# Designing an antibody Fv against a Rho-binding antiterminator

The target is a Rho-binding antiterminator from Cytophagales, possibly a single domain of it: MYMTTSAYTPISCTFHGYLESWMKQQQACKIRYRQDDGSSVQVSSRIIDLFSWQGAEYLLMEKGQLIRLERLESVNDTSSLGLEI

The starting Fv is: VH: DVQLKQSGPGLVQPSQSLSITCTVSGFSLNAYLIHWVRQSPGKGLEWLGVILNEEMKDYNAAFISRLTISKDNSKSQVFFKMNSLQANDTGIYYCGRRESSKRIGYWGQGTSVTVSS VL: DIQMTQTTSSLSASLGDRVTISCRASQDISKYLNWYQQKPDGTVKLLIYYASSLQSGVPSRFSGSGSGTDYSLTISNLEQEDIATYFCQQSYTDSLTFGGGTKLEIK

Co-folded model of the target and the binder:
Amino acid sequence: MYMTTSAYTPISCTFHGYLESWMKQQQACKIRYRQDDGSSVQVSSRIIDLFSWQGAEYLLMEKGQLIRLERLESVNDTSSLGLEI
Amino acid sequence: DVQLKQSGPGLVQPSQSLSITCTVSGFSLNAYLIHWVRQSPGKGLEWLGVILNEEMKDYNAAFISRLTISKDNSKSQVFFKMNSLQANDTGIYYCGRRESSKRIGYWGQGTSVTVSS
Amino acid sequence: DIQMTQTTSSLSASLGDRVTISCRASQDISKYLNWYQQKPDGTVKLLIYYASSLQSGVPSRFSGSGSGTDYSLTISNLEQEDIATYFCQQSYTDSLTFGGGTKLEIK
Repeated sequence: MYMTTSAYTPISCTFHGYLESWMKQQQACKIRYRQDDGSSVQVSSRIIDLFSWQGAEYLLMEKGQLIRLERLESVNDTSSLGLEI
Repeated sequence: DVQLKQSGPGLVQPSQSLSITCTVSGFSLNAYLIHWVRQSPGKGLEWLGVILNEEMKDYNAAFISRLTISKDNSKSQVFFKMNSLQANDTGIYYCGRRESSKRIGYWGQGTSVTVSS
Repeated sequence: DIQMTQTTSSLSASLGDRVTISCRASQDISKYLNWYQQKPDGTVKLLIYYASSLQSGVPSRFSGSGSGTDYSLTISNLEQEDIATYFCQQSYTDSLTFGGGTKLEIK
């Protein structure tokens, strides 16, 4: 069961754990995320950093792209909801 | 070959401003947070602030009224400016590149600053 | 603010010794603890992160351990180049705080 609110949709603890592991391994990741216009994009990048700032969590990519974690749809074919895609 | 090279004055008069430039090489400045830390005889190592970009920077509350951190990605430079220096601001000032997990993986060589009348 | 305490401010040891440097946090920091080495010329480098993970390029004679509030850095087979001051730093919060340092000297 899903409840979606625009401001308060944090990712699962399990998915966050995967992100931390892939970042620590310096692994090139297949990162799919939702843009402001609602469309999805997929890129290949290492995760440089995961950090919190003013109540939101962010993923920083190798080329300087900065993504709020709630915008992630999947990384390495693992869904942001903790389910494999 | 990641390097952070610091420049700035070593001697500052009381009430004057300190400016330090941290010039980086071997990495893209827009993809890493840069921290500033100082070491003083009275307080040891103190975190001063961090910057990713103009919308994402933060300062130690004790310094926020007189400290400005900024950067220019095209020049690969981070700028540190602190106003109203006093004798207890004497110390060694460092810039550092943040790695994941809030660790500082690469440090500048340090800028020794003496505040004397 | 989380206070980091290194109760030993200086320590003397002989070449080849094993030394242990302690660090205590004022609250549980869940292994978010780093160790830095500051050489006499002022240069600083990261040795250990996340309590026990060795930074790339750091000799394996350095090791870290601990959990909760109590952490330690161990240097085995002490070498001349290990003359330095060692600092712990918590990375549990966004306001990074450092221990007071432990200066290591060779007898």

The site lies mainly on the target's strands. VH Y32 rests on target I48, VH L33 on F51, VH L52 on F51 and L66, and VH M56 on F51, W53, Y58 and L66. In CDR-H3, VH R98 forms a salt bridge with D49, and VH S100 meets the helix residue M23.

Binder residues are marked VH or VL, unmarked ones belong to the target, and numbering runs sequentially along each chain. All structures and binding outcomes here are computer predictions, not measurements.

## The VH loops across the site

Trial 1 sets VH D58K against the starting Fv, and predicted binding is stronger. The aspartate has no steady partner, whereas the lysine lies against W53, and VH A31 also settles onto E62. Lysine's long hydrocarbon stem and positive tip probably suit an indole ring better than a short acid does. This becomes the working design.

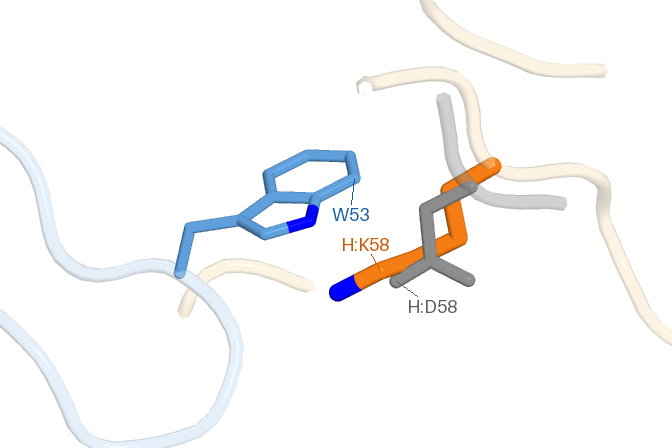
VH D58K beside target W53, with the old side chain gray, the new one orange and target residues blue. Here and below, any dashes link polar atoms that lie close in one sampled model; the text follows the consensus of the predictions, so the two can differ.

Trial 2 is VH Y32Q, and predicted affinity declines steeply from the working design. The tyrosine covers I48, while the glutamine variant cannot be placed reliably on the target. A flexible amide is likely a poor substitute for a broad ring over a hydrophobic side chain.

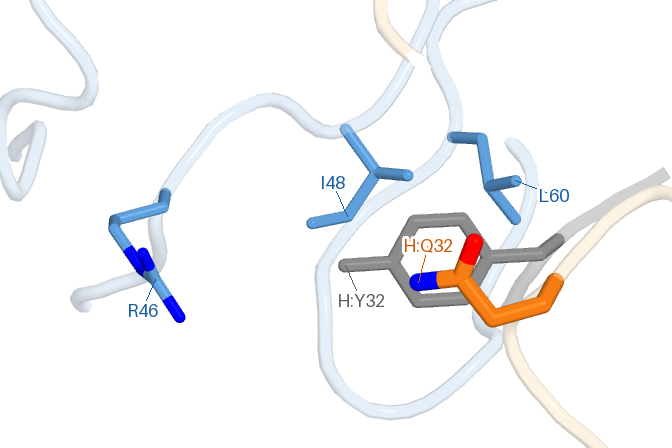
VH Y32Q with target R46, I48 and L60.

With VH R98W in trial 3, the modelled grip loosens sharply. Arginine pairs with the negative D49, and with tryptophan there is no dependable binding pose. Losing the positive charge is a plausible cause, though the ring's bulk may add to it.

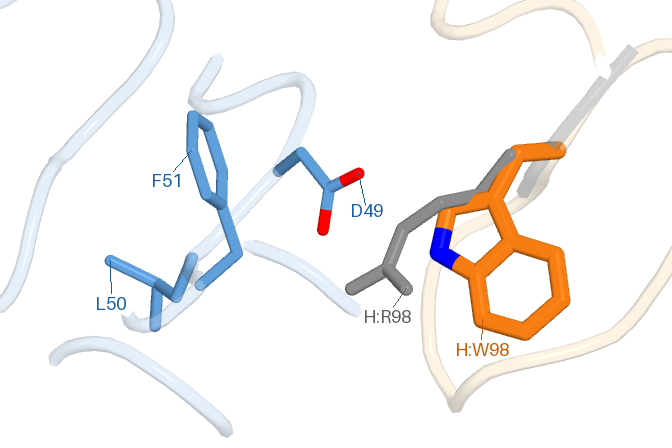
VH R98W laid onto the earlier design's pose, with target D49, L50 and F51.

Following VH L52S in trial 4, the target is expected to be bound far worse. Leucine sits against F51, L60 and L66, and the serine variant finds no convincing arrangement. A small hydroxyl presumably leaves this greasy patch poorly covered.

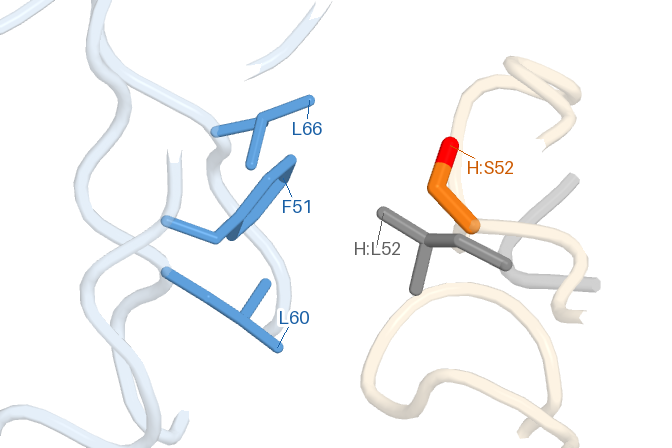
VH L52S with target F51, L60 and L66.

Trial 5, VH S101T, is predicted to leave the binder sticking much as before. Serine makes no lasting contact, and threonine only grazes K24 and D49. The extra methyl seems to find little to do, so serine stays.

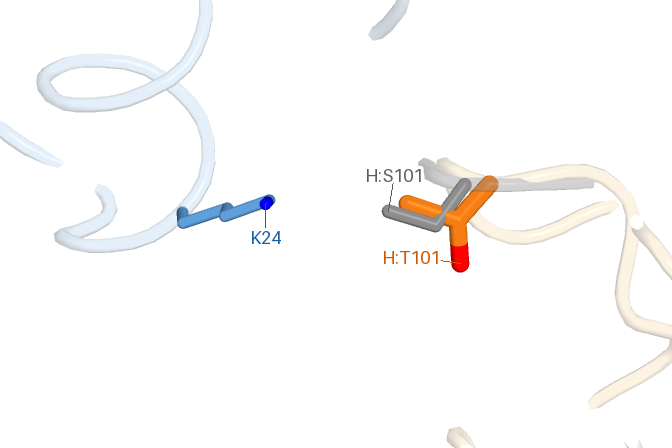
VH S101T near target K24.

Trial 6 compares VH N30W with the working design, and computed binding is much weaker. Asparagine hydrogen-bonds to the backbone of K63, whereas tryptophan merely brushes G64. The pose also shifts, and VH L52 comes off F51. The large ring may fit badly against this loop and disturb packing further in.

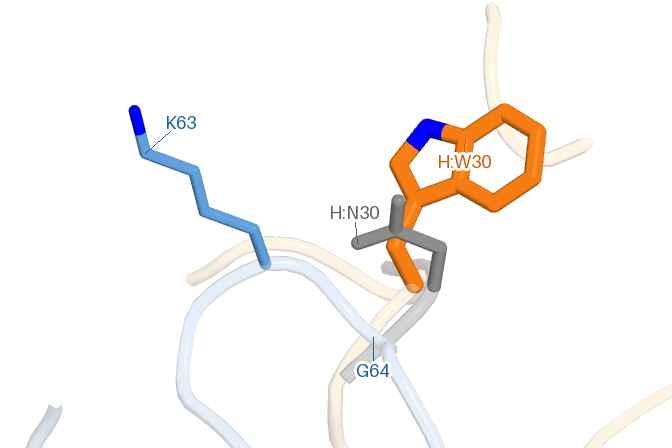
VH N30W with target K63 and G64.

## Around target F51 and W53

Trial 7 is VH L52V, and predicted affinity improves. Valine keeps F51 and trades L60 and L66 for W53. Meanwhile VH V50 reaches W53, VH N30 meets G64, and VH R98 lies closer along D49. Unlike serine, valine is fully nonpolar, and its shorter shape may let the neighbours seat more snugly. The swap joins the working design.

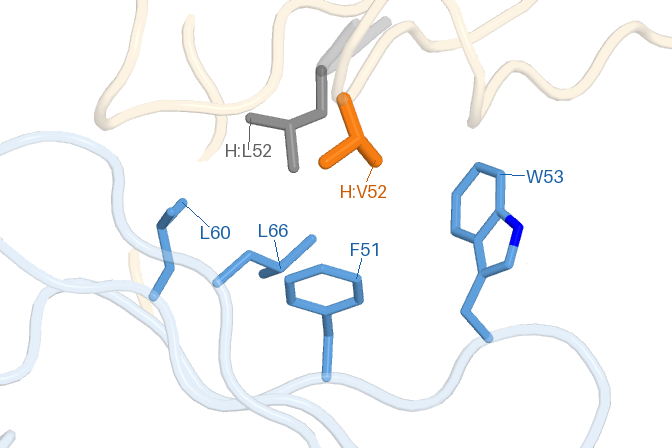
VH L52V with target F51, W53, L60 and L66.

With VL D94I in trial 8, the modelled grip tightens. The aspartate only skims S52, but isoleucine presses against both F51 and W53, bringing CDR-L3 onto the aromatic patch. That hydrophobic contact apparently outweighs the losses at VH N30, which gives up its K63 hydrogen bond and its packing on G64. This swap is carried forward too.

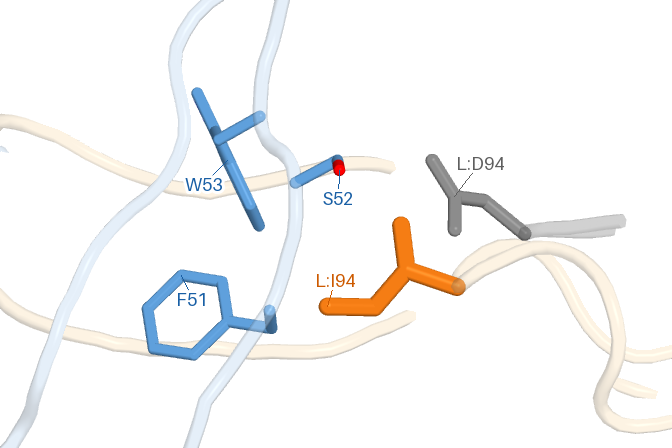
VL D94I with target F51, S52 and W53.

Following VH L33F in trial 9, the target is expected to be bound much worse. Leucine touches F51, while phenylalanine reaches W53 as well, and VH N30 regains its hydrogen bond. However, VH V50 loses W53 and VH V52 loses both rings. The bigger side chain seems to gain its contact by crowding out its neighbours.

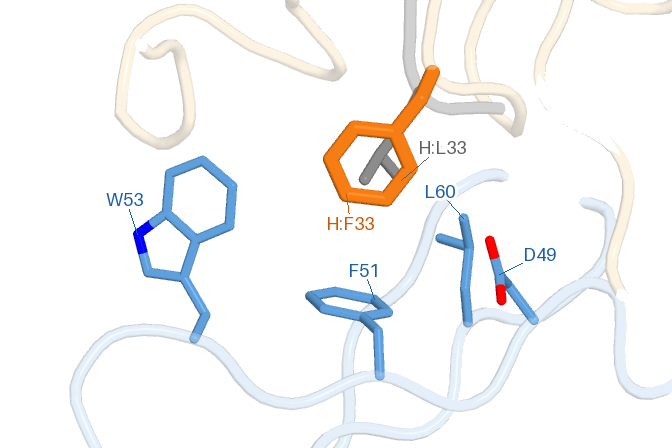
VH L33F with target D49, F51, W53 and L60.

Trial 10, VH M56Q, is predicted to make the binder stick far less tightly. Methionine nestles among F51, W53, Y58 and L66, and the glutamine variant has no trustworthy pose. The side chains are similar in length, which points to the polar amide as the problem in these hydrophobic surroundings.

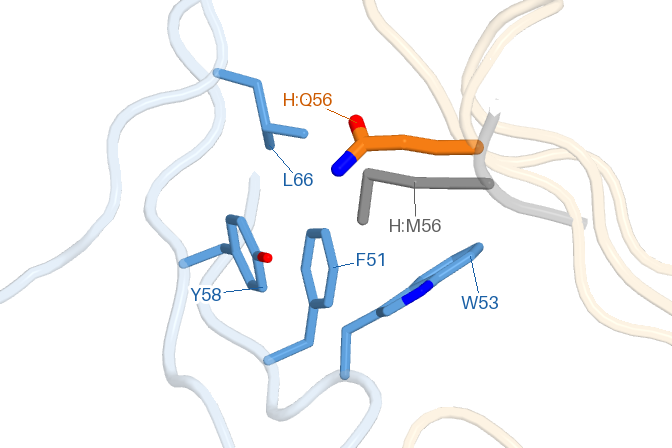
VH M56Q with target F51, W53, Y58 and L66.

## CDR-H3 and CDR-H1

Trial 11 puts VH S100N against the working design, and computed binding is about equivalent. Serine and asparagine both rest on M23, so the amide appears to add nothing useful. Serine is kept.

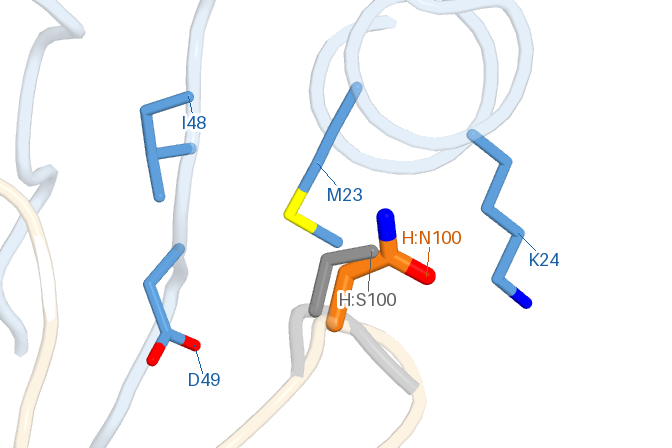
VH S100N with target M23, K24, I48 and D49.

Trial 12 is VH R98P, and predicted affinity drops a long way. Here the arginine lies along D49, forms the salt bridge and hydrogen-bonds to the backbone of L50. Proline can supply neither polar interaction, may distort the loop, and yields no reliable pose. Taken with the tryptophan result, this suggests that arginine's charged, hydrogen-bonding tip is what matters.

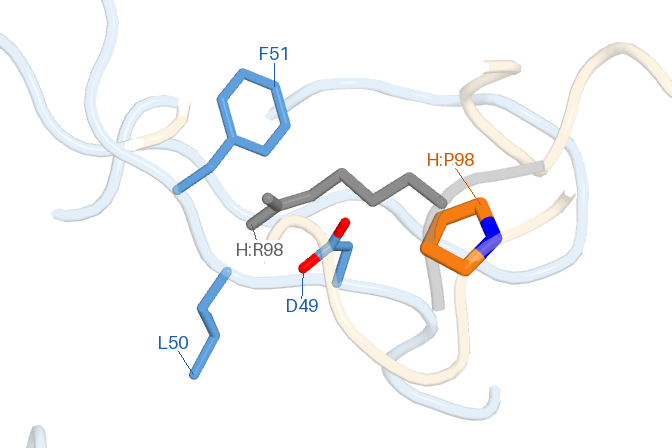
VH R98P with target D49, L50 and F51.

With VH N30S in trial 13, the modelled grip neither tightens nor loosens appreciably. In the working design, asparagine only grazes L60, K63 and G64, and serine does likewise with L60 and G64. The position seems to accept either small polar residue, in contrast to the bulky tryptophan. Asparagine remains.

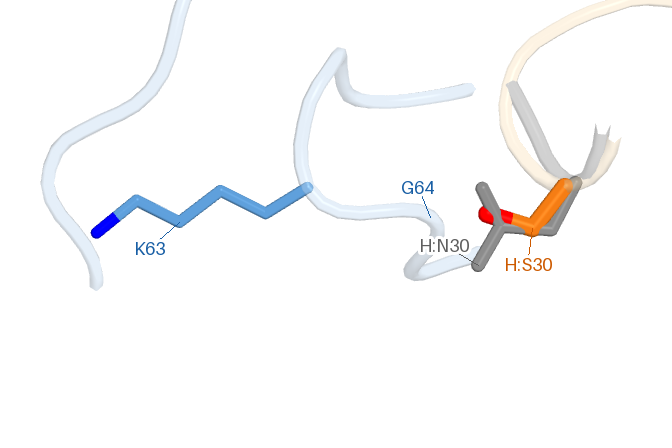
VH N30S with target K63 and G64.

Following VH A31G in trial 14, the target is expected to be bound worse. Alanine leans on E62, while glycine makes only glancing contact with I48, L60, M61, E62 and G64. VH N30 recovers its K63 hydrogen bond and G64 packing, but that evidently does not compensate. The missing methyl, or a floppier loop, could account for the decline.

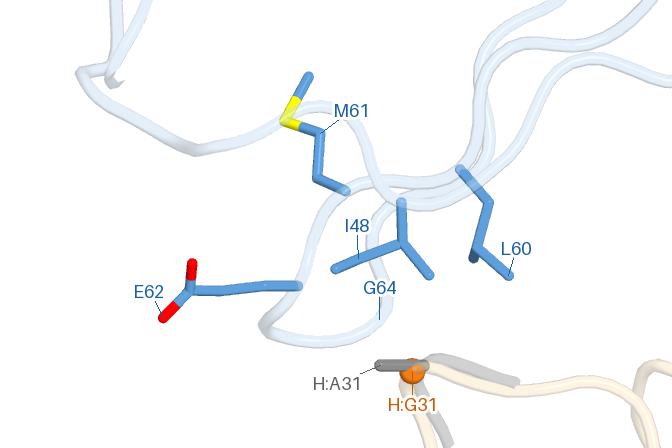
VH A31G with target I48, L60, M61, E62 and G64.

## CDR-H2 and CDR-L3 beside W53

Trial 15, VH K57F, is predicted to leave the binder sticking about as well as before. Lysine and phenylalanine each just brush W53, so the new ring appears poorly placed to stack on it. VL I94 loses its contact with F51, and the contacts do not explain why that costs so little. The swap is not kept.

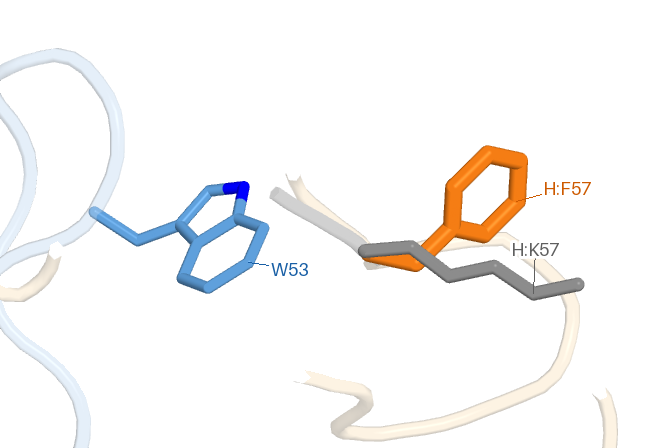
VH K57F near target W53.

Trial 16 compares VL I94H with the working design, and computed binding is far weaker. Isoleucine covers F51 and W53, whereas histidine holds no steady contact, and VH R98 also loses its packing against D49. Like the original aspartate, the polar histidine seems ill suited to this patch.

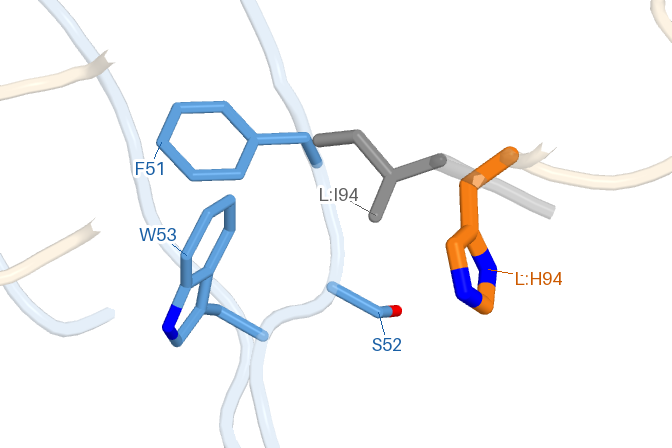
VL I94H with target F51, S52 and W53.

## What this target wants from a binder

The best design combines VH D58K, VH L52V and VL D94I. It is predicted to bind far better than the start, with a confidently modelled interface: VH: DVQLKQSGPGLVQPSQSLSITCTVSGFSLNAYLIHWVRQSPGKGLEWLGVIVNEEMKKYNAAFISRLTISKDNSKSQVFFKMNSLQANDTGIYYCGRRESSKRIGYWGQGTSVTVSS VL: DIQMTQTTSSLSASLGDRVTISCRASQDISKYLNWYQQKPDGTVKLLIYYASSLQSGVPSRFSGSGSGTDYSLTISNLEQEDIATYFCQQSYTISLTFGGGTKLEIK

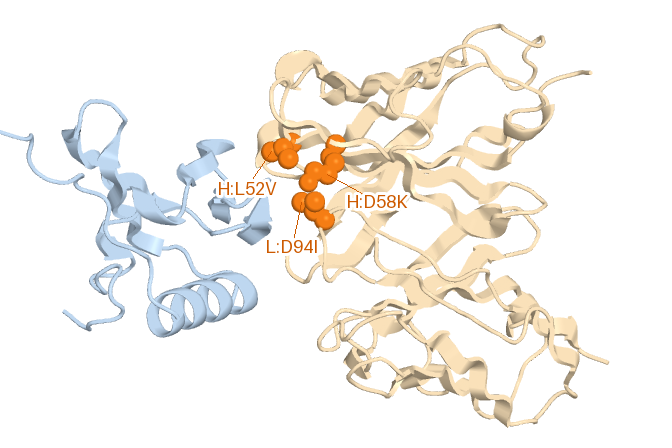
The final complex, with the target pale blue, the binder pale orange and side chains that differ from the start as orange spheres.

The predictions favor well-fitted, nonpolar side chains around target F51 and W53. That means leucine at VH 33, valine at VH 50 and VH 52, isoleucine at VL 94, and methionine at VH 56, which also reaches Y58 and L66. Lysine at VH 58 adds to the cover on W53.

Beside that patch, they favor arginine at VH 98 for D49 and the L50 backbone, tyrosine at VH 32 over I48, and alanine at VH 31 against E62. The modest swaps tried at VH 30, VH 100 and VH 101, and phenylalanine at VH 57, make little predicted difference.

The things to avoid are polar replacements at VH 32, VH 52, VH 56 and VL 94, loss of the VH 98 arginine, glycine at VH 31, and large rings at VH 30 or VH 33. In these models, a new contact is worth having only if the surrounding packing on F51 and W53 survives it.